# Side-chain changes in a minibinder against a Streptomyces methyltransferase

This site on a Streptomyces methyltransferase presents aromatic and aliphatic side chains flanked by charges of both signs. A binder must cover the nonpolar surface without leaving polar groups buried and unpaired. All structures and outcomes below were computed and could be mistaken.

Target sequence: MAQSVVPDARVVYADNDPLVLKYAERLMRSSAEGRTTYMEADVNDPQALLTAPELAEVLDLSRPVAPSLNALMHFVTDAQDPYGIVRRLLDALPSGSALALSHCTPDFDPATWQKVTDIYTSAGTPVQFRSQEDVARFFDGLELLDPGVTVGHRWRPDAPEGDAPTDAEVSLWTGVGIKP

Starting 69-residue binder: MDKKELKELFGYDDEEIVEELKKFIEKLRKKYSEEQVQAILKELRPLIKAYKIVGLSFEPIINYVLKNN

Folding the sequences together gives this model.
Amino acid sequence: MAQSVVPDARVVYADNDPLVLKYAERLMRSSAEGRTTYMEADVNDPQALLTAPELAEVLDLSRPVAPSLNALMHFVTDAQDPYGIVRRLLDALPSGSALALSHCTPDFDPATWQKVTDIYTSAGTPVQFRSQEDVARFFDGLELLDPGVTVGHRWRPDAPEGDAPTDAEVSLWTGVGIKP
Amino acid sequence: MDKKELKELFGYDDEEIVEELKKFIEKLRKKYSEEQVQAILKELRPLIKAYKIVGLSFEPIINYVLKNN
């Protein structure tokens, strides 16, 4: 997604699951013009991510970078300042950089997603799923690419219309914004 | 229950999750009647769809469904 939108971008995945991080690097070699990299990072501390020696060896932060935060920010409740976390990440990146983000939402099935919230919170893993309006706030100040914040399978789809999943089956708001 | 049946019932074909569901269903059938198992699976179905998207351990959903049945 990020490479097809910003061809000269450097893509960074931010995920605390080591197995997911290892698989993402193998899947991201689709553009000769872009470079992708993959590193284990704590999304709650973007400054530590951006100053890590591993990043300095792989990415050139003087050139556009495209962080990709896929189905990740629902682990960050409003009390943890998720919008501030993303803003601080983007503040460290040059003009022309991109945010690619997908976020779980209750909008298409509120009752089911409230139950999921309650289940995981009671089990010790707080989660917060967000409305389209709240997800759009992650892109404040960015130039949001067409088609805007839309359900994931509708964001520049590659499936035949008759075989596409329903919005509720996807339940992800997805967008790409360019830092001016 | 095989992968085709799990896909039809839950809309699910992720191999790791399919294997977890198979183990869970096998444990249910050792303890409950088929009628009871089907009732449990019916309650589980909508929660499993959400689990796939969240990217978390399936176990809390299983525990919730068992606790409420």
């Amino acid at each position: 997604m990020a490479q097809s939108v910003v061809p000269d971008a450097r893509v960074v995945y931010a995920d605390n699951d080591p197995l997911v991080l290892k698989y993402a690097e193998r899947l991201m070699r689709s553009s000769a013009e872009g470079r992708t990299t993959y590193m284990e990072a704590d999304v709650n501390d973007p400054q530590a991510l951006l100053t890590a020696p591993e990043l300095a060896e792989v990415l050139d932060l003087s050139r556009p970078v495209a962080p990709s935060l896929n189905a990740l920010m629902h682990f960050v409740t409003d009390a943890q300042d998720p919008y501030g976390i993303v803003r601080r990440l983007l503040d460290a990146l040059p003009s022309g950089s991109a945010l690619a983000l997908s976020h779980c939402t209750p909008d298409f099935d509120p009752a089911t997603w409230q139950k999921v919230t309650d289940i995981y919170t009671s089990a010790g893993t707080p989660v917060q799923f967000r409305s389209q309006e709240d997800v759009a706030r992650f892109f404040d100040g960015l130039e949001l690419l067409d088609p805007g914040v839309t359900v994931g399978h509708r964001w520049r789809p590659d499936a035949p219309e008759g075989d596409a999943p329903t919005d509720a089956e996807v339940s992800l708001w997805t967008g790409v914004g360019i830092k001016p | 229950m095989d992968k085709k049946e799990l896909k039809e019932l839950f809309g699910y074909d992720d191999e790791e999750i399919v294997e977890e569901l198979k183990k869970f269903i096998e444990k249910l059938r050792k303890k409950y009647s088929e009628e009871q198992v089907q009732a449990i699976l019916k309650e589980l179905r909508p929660l499993i769809k959400a689990y796939k998207i969240v990217g978390l351990s399936f176990e809390p959903i299983i525990n919730y469904v068992l606790k409420n049945n």

Every change was made in the binder, and each mutant was compared with the parent, the best design up to that point.

## Lysine 49 to arginine and serine 57 to glutamine

With these changes in place, predicted binding was weaker than for the parent. Lys49 in helix 3 had formed a salt bridge with target Glu169, and loop residue Ser57 a backbone hydrogen bond with target Tyr120. The mutant could not be placed reliably, leaving the cause unknown.

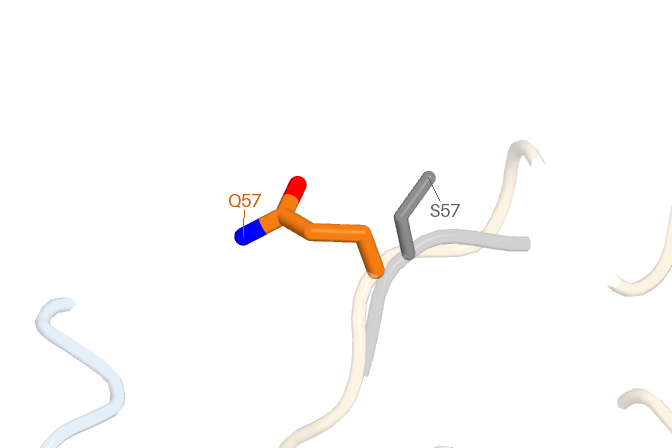
Serine 57 to glutamine, with the old side chain gray and the new one orange; target residues, blue in these views, were too distant to draw. Here and below, any dashes link polar atoms that lie close in one sampled model; the discussion ignores those that don't recur across predictions.

## Leucine 47 to lysine and tyrosine 64 to tryptophan

Introducing this pair left predicted affinity about the same, and the parent was kept. Leu47 in helix 3 had touched target Lys115, while Tyr64 in helix 4 lay against target Lys115 and Ile119. Both positions may tolerate variation, although the mutant's pose was uncertain.

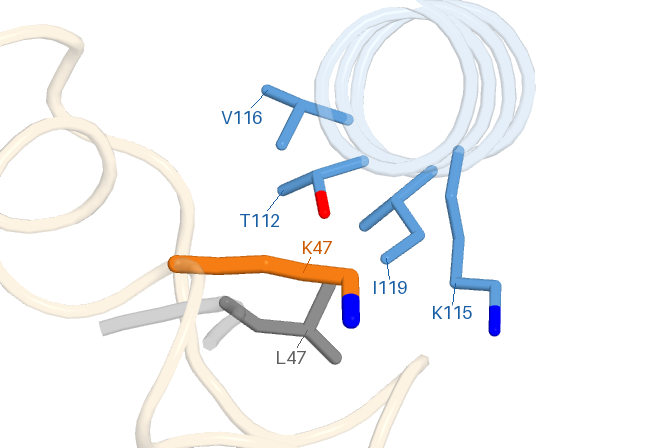
Leucine 47 to lysine, overlaid on the parent's pose, with target Thr112, Lys115, Val116 and Ile119.

## Leucine 56 to glutamate and tyrosine 64 to valine

All told, this mutant was predicted to bind more weakly. Loop residue Leu56 had nestled against target Phe75, Tyr120 and Thr125. A carboxylate may suit that aromatic patch poorly, and valine has less reach than Tyr64, but no dependable pose confirmed either idea.

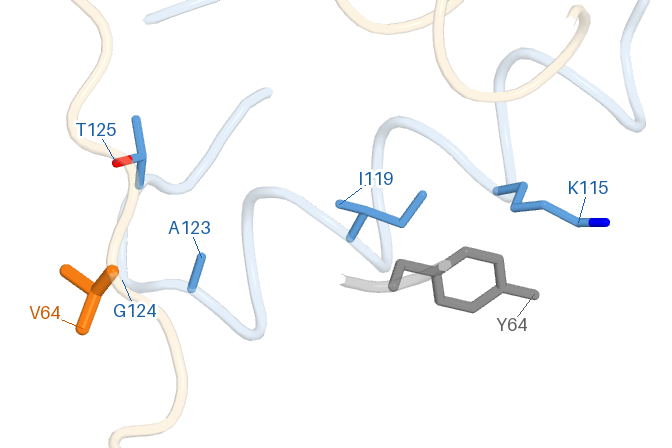
Tyrosine 64 to valine, overlaid on the parent's pose, with target Lys115, Ile119, Ala123, Gly124 and Thr125.

## Lysine 49 to glutamate

This change was unfavorable for predicted binding. Its geometry was unresolved, but the reversed charge presumably turned the attraction to target Glu169 into repulsion. Charge may not be the whole story, since the arginine mutant also declined, albeit with a second change.

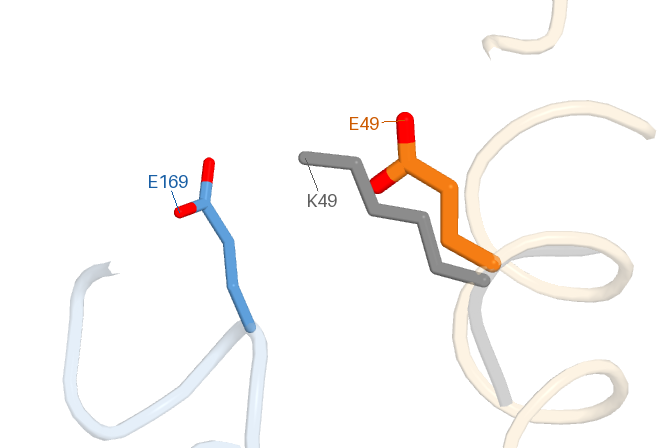
Lysine 49 to glutamate, with target Glu169.

## Isoleucine 53 to lysine and tyrosine 64 to arginine

Following these changes, the modelled complex was less stable. Ile53 in helix 3 had fitted among target Cys104, Trp113, Val170, Ser171 and Leu172. Burying a charge there could be costly, as could putting arginine beside target Lys115, though no reliable pose emerged.

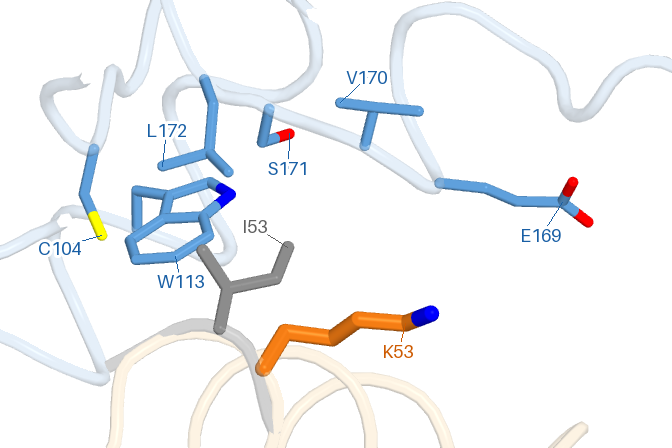
Isoleucine 53 to lysine, overlaid on the parent's pose, with target Cys104, Trp113 and Glu169 through Leu172.

## Isoleucine 53 to leucine and proline 60 to valine

Predicted binding with this pair worsened. Pro60 in helix 4 had rested on target Tyr120 and Ala123. Both replacements were nonpolar, suggesting that shape or backbone preference mattered, but the mutant's placement was uncertain.

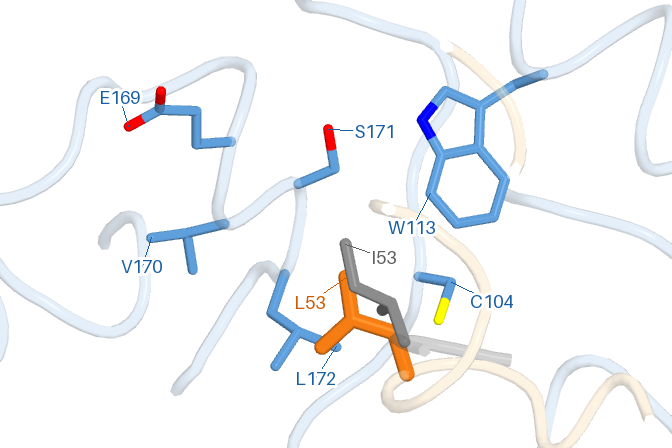
Isoleucine 53 to leucine, with target Cys104, Trp113 and Glu169 through Leu172.

## Leucine 44 to isoleucine and valine 54 to threonine

With these helix 3 changes in place, predicted binding was stronger, and the mutant became the parent. Position 44 made no persistent target contact in either form. Threonine, similar to valine in shape, preserved the backbone hydrogen bond with target His74 and the contacts with Trp113 and Phe129. Binder Leu56 gained target Val127, while binder Ile53 and Ile61 lost target Val170 and Ile119, respectively. These shifts did not clearly explain the gain.

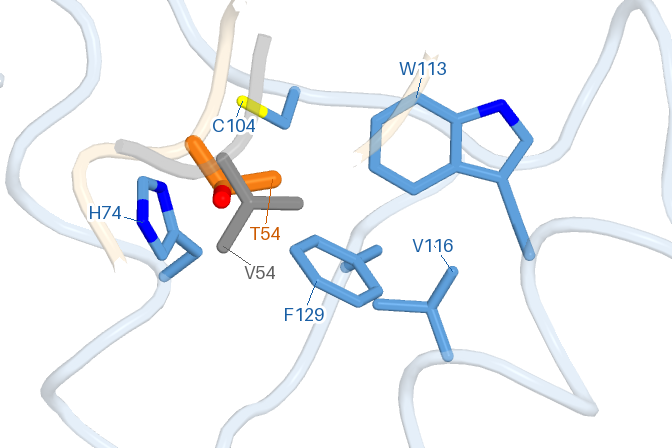
Valine 54 to threonine, with target His74, Cys104, Trp113, Val116 and Phe129.

## Tyrosine 51 to alanine

Introducing alanine here greatly raised predicted affinity, and the change was carried forward. Both old and new residues, in helix 3, only grazed target Tyr120. However, binder Thr54 now also nestled against target His74 and Cys104, while binder Leu47 lost target Ile119. Removing the bulky ring may have let the helix seat better.

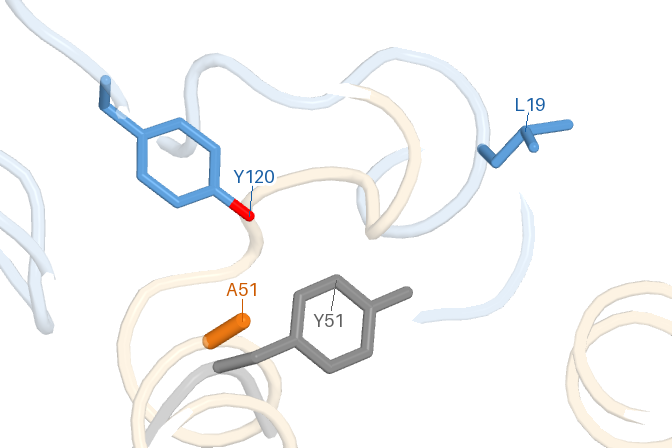
Tyrosine 51 to alanine, with target Leu19 and Tyr120.

## Leucine 47 to aspartate and glycine 55 to alanine

All told, this mutant was predicted to bind far more weakly, and it lacked a trustworthy pose. Aspartate offered less nonpolar surface than Leu47 had laid against target Lys115. Gly55, which had skimmed target Asp17, may have allowed a loop conformation that alanine disfavors.

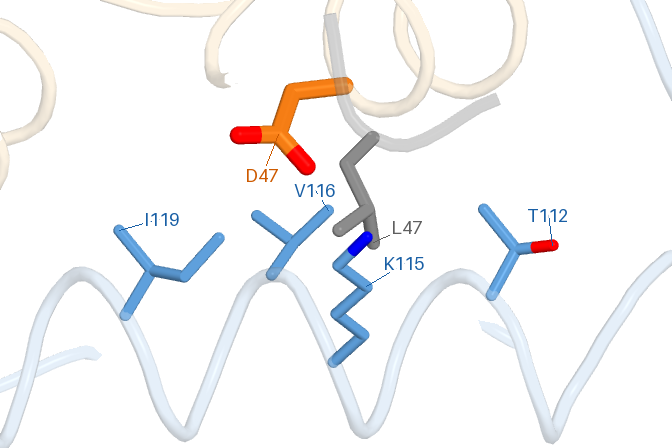
Leucine 47 to aspartate, with target Thr112, Lys115, Val116 and Ile119.

## Proline 60 to serine

This change was unfavorable for predicted binding. Serine gave up proline's contacts with target Tyr120 and Ala123 and only brushed Ile119. The binder shifted, and its Thr54 lost target His74 and Cys104. Salt bridges gained from binder Glu43 and Lys49 to target Lys115 and Glu169 apparently did not compensate.

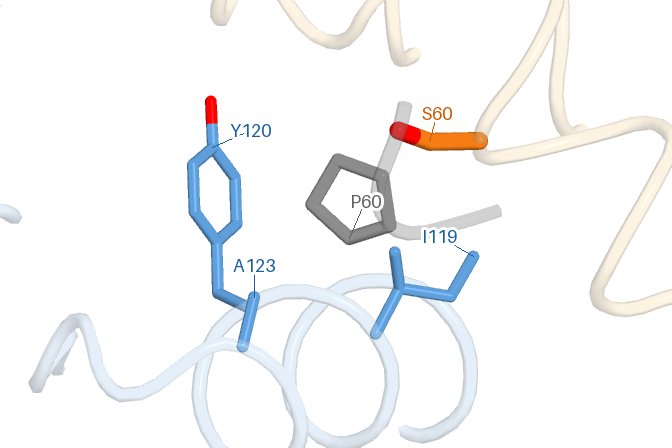
Proline 60 to serine, with target Ile119, Tyr120 and Ala123.

## Alanine 50 to glutamate and leucine 56 to phenylalanine

Following these changes, the modelled complex was much less stable. Ala50 in helix 3 had sat against target Trp113, and Leu56 against target Phe75, Tyr120 and Val127. Either larger residue might have crowded the interface, but the pose was too uncertain to tell.

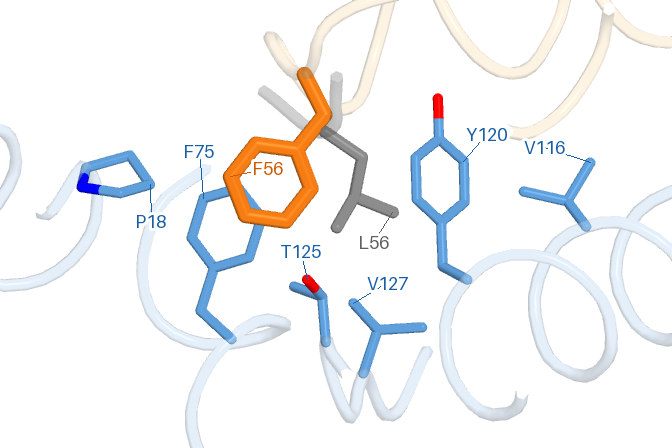
Leucine 56 to phenylalanine, with target Pro18, Phe75, Val116, Tyr120, Thr125 and Val127.

## Proline 60 to lysine and isoleucine 61 to aspartate

Predicted binding with this pair worsened sharply. Both original helix 4 residues had covered target Tyr120. No reliable pose was found, but charged groups would plausibly be poor substitutes on that nonpolar surface.

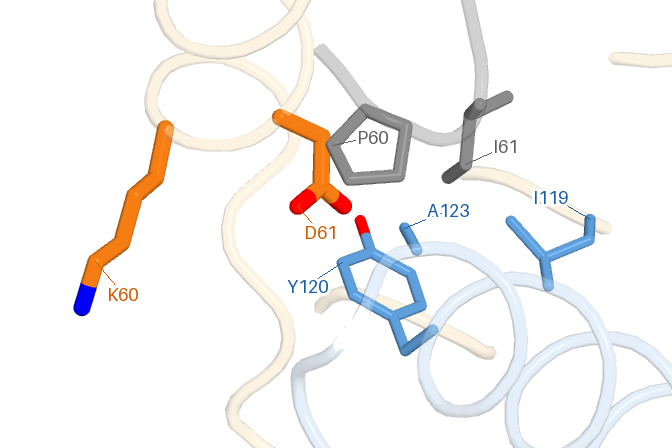
Proline 60 to lysine and isoleucine 61 to aspartate, overlaid on the parent's pose, with target Ile119, Tyr120 and Ala123.

## Glycine 55 to asparagine and proline 60 to isoleucine

With these changes in place, predicted binding was weaker. Asparagine lost glycine's faint contact with target Asp17, whereas isoleucine still met target Tyr120 and Ala123. The contacts explained little, and altered backbone preferences may have been responsible.

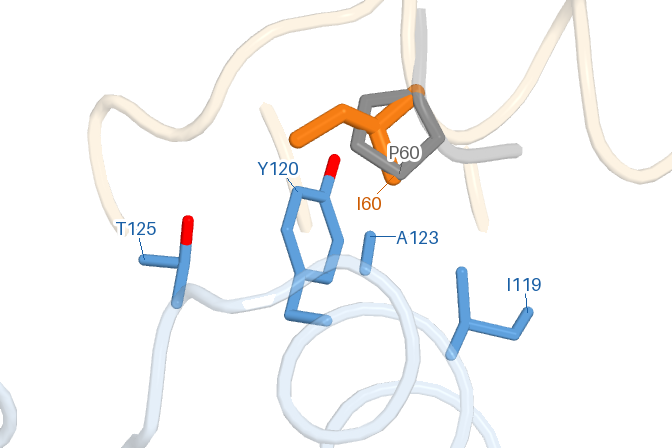
Proline 60 to isoleucine, with target Ile119, Tyr120, Ala123 and Thr125.

## Proline 60 to arginine

Introducing arginine greatly lowered predicted affinity. It only skimmed target Ile119, Tyr120, Ala123 and Thr125. Binder Thr54 gained a hydrogen bond to target Tyr120, but binder Ser57 and Ile61 lost their hold on that residue, and binder Leu56 traded target Phe75 for Ile119. Proline's compact ring seemed to help organize its neighbors.

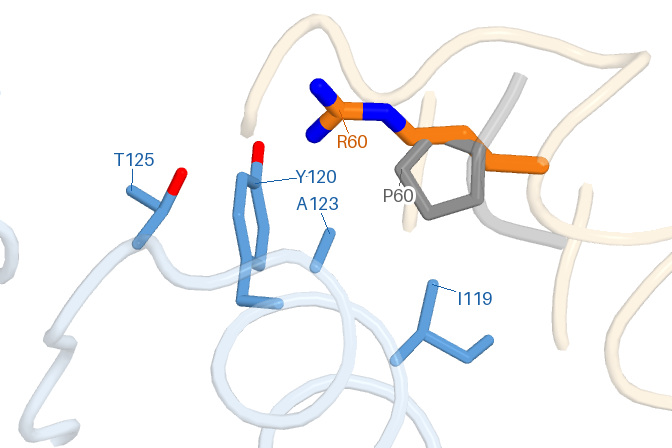
Proline 60 to arginine, with target Ile119, Tyr120, Ala123 and Thr125.

## Proline 46 to alanine and proline 60 to leucine

All told, this mutant was predicted to bind more weakly. Position 46 in helix 3 remained in marginal contact with target Thr112, and Leu60 kept target Ala123 but lost Tyr120. As with serine at position 60, binder Glu43 and Lys49 gained salt bridges while Thr54 lost target His74 and Cys104, apparently a poor exchange.

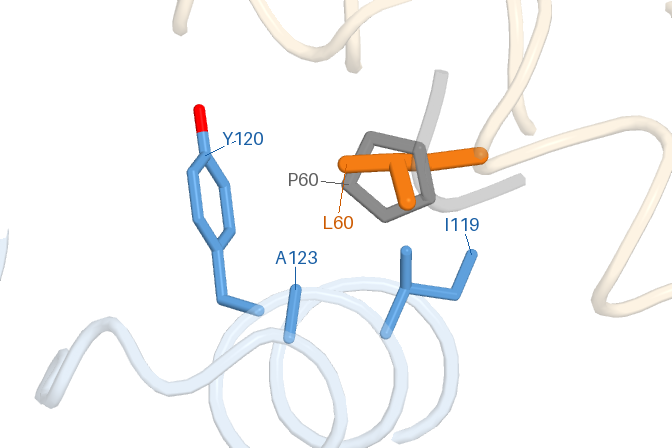
Proline 60 to leucine, with target Ile119, Tyr120 and Ala123.

## Isoleucine 53 to glutamine and leucine 56 to arginine

This pair was favorable for predicted binding and was retained. Glutamine kept target Trp113, exchanged Leu172 for Val170 and hydrogen-bonded to the Val170 backbone. Arginine kept target Phe75 and Tyr120 but lost Val127. Binder Lys49 regained target Glu169 and binder Ile61 regained target Ile119, while binder Thr54 lost its packing against target His74. Both long side chains may have combined nonpolar contact with a well-placed polar tip, though neither was tested alone.

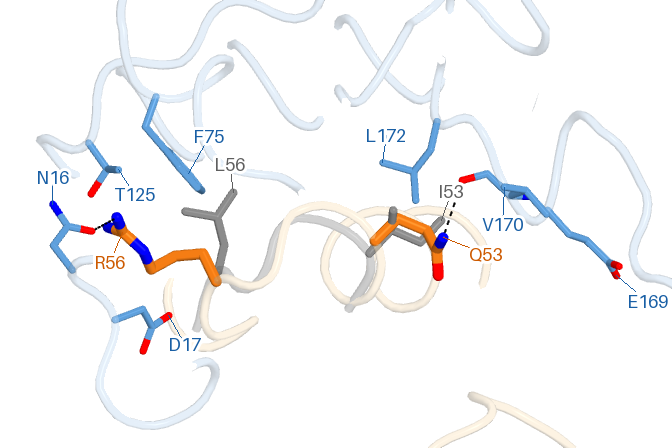
Isoleucine 53 to glutamine and leucine 56 to arginine, with target Asn16, Asp17, Phe75, Thr125, Glu169, Val170 and Leu172.

## The resulting design

The best design combined Ile44, Ala51, Gln53, Thr54 and Arg56. It was predicted to bind far better than the starting binder, with a confidently modelled interface.

Final sequence: MDKKELKELFGYDDEEIVEELKKFIEKLRKKYSEEQVQAILKEIRPLIKAAKQTGRSFEPIINYVLKNN

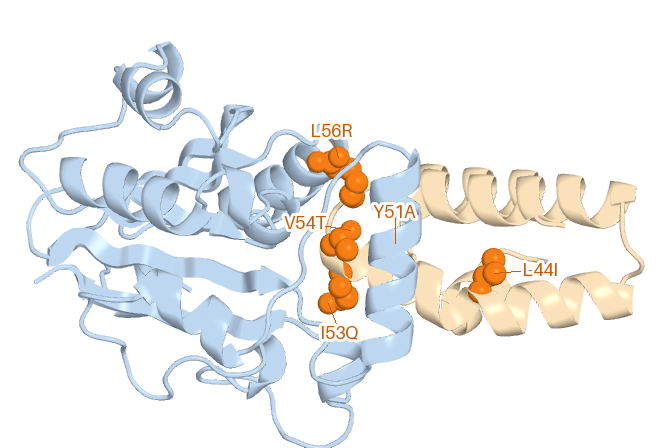
The final complex, with the target pale blue, the binder pale orange and side chains differing from the start as orange spheres.

## What the target wants from a binder

The predictions favored covering target Trp113 with a small residue at binder position 50, glutamine at 53 and a compact, branched residue at 54, whose backbone bonded to target His74. Around target Tyr120, they favored Arg56 against the aromatic rings, the backbone hydrogen bond of Ser57, proline at 60 and a nonpolar residue at 61. At the margins, binder Lys49 paired with target Glu169, while binder Leu47 and Tyr64 lay against target Lys115, with Tyr64 also hydrogen-bonding to it.

The clearest single gain came from trimming binder position 51 to alanine. The predictions argued against reversing the charge at 49 or replacing Pro60. Less certainly, because those changes came in pairs, they also disfavored replacing Gly55 and placing acidic residues at 47, 50, 56 or 61.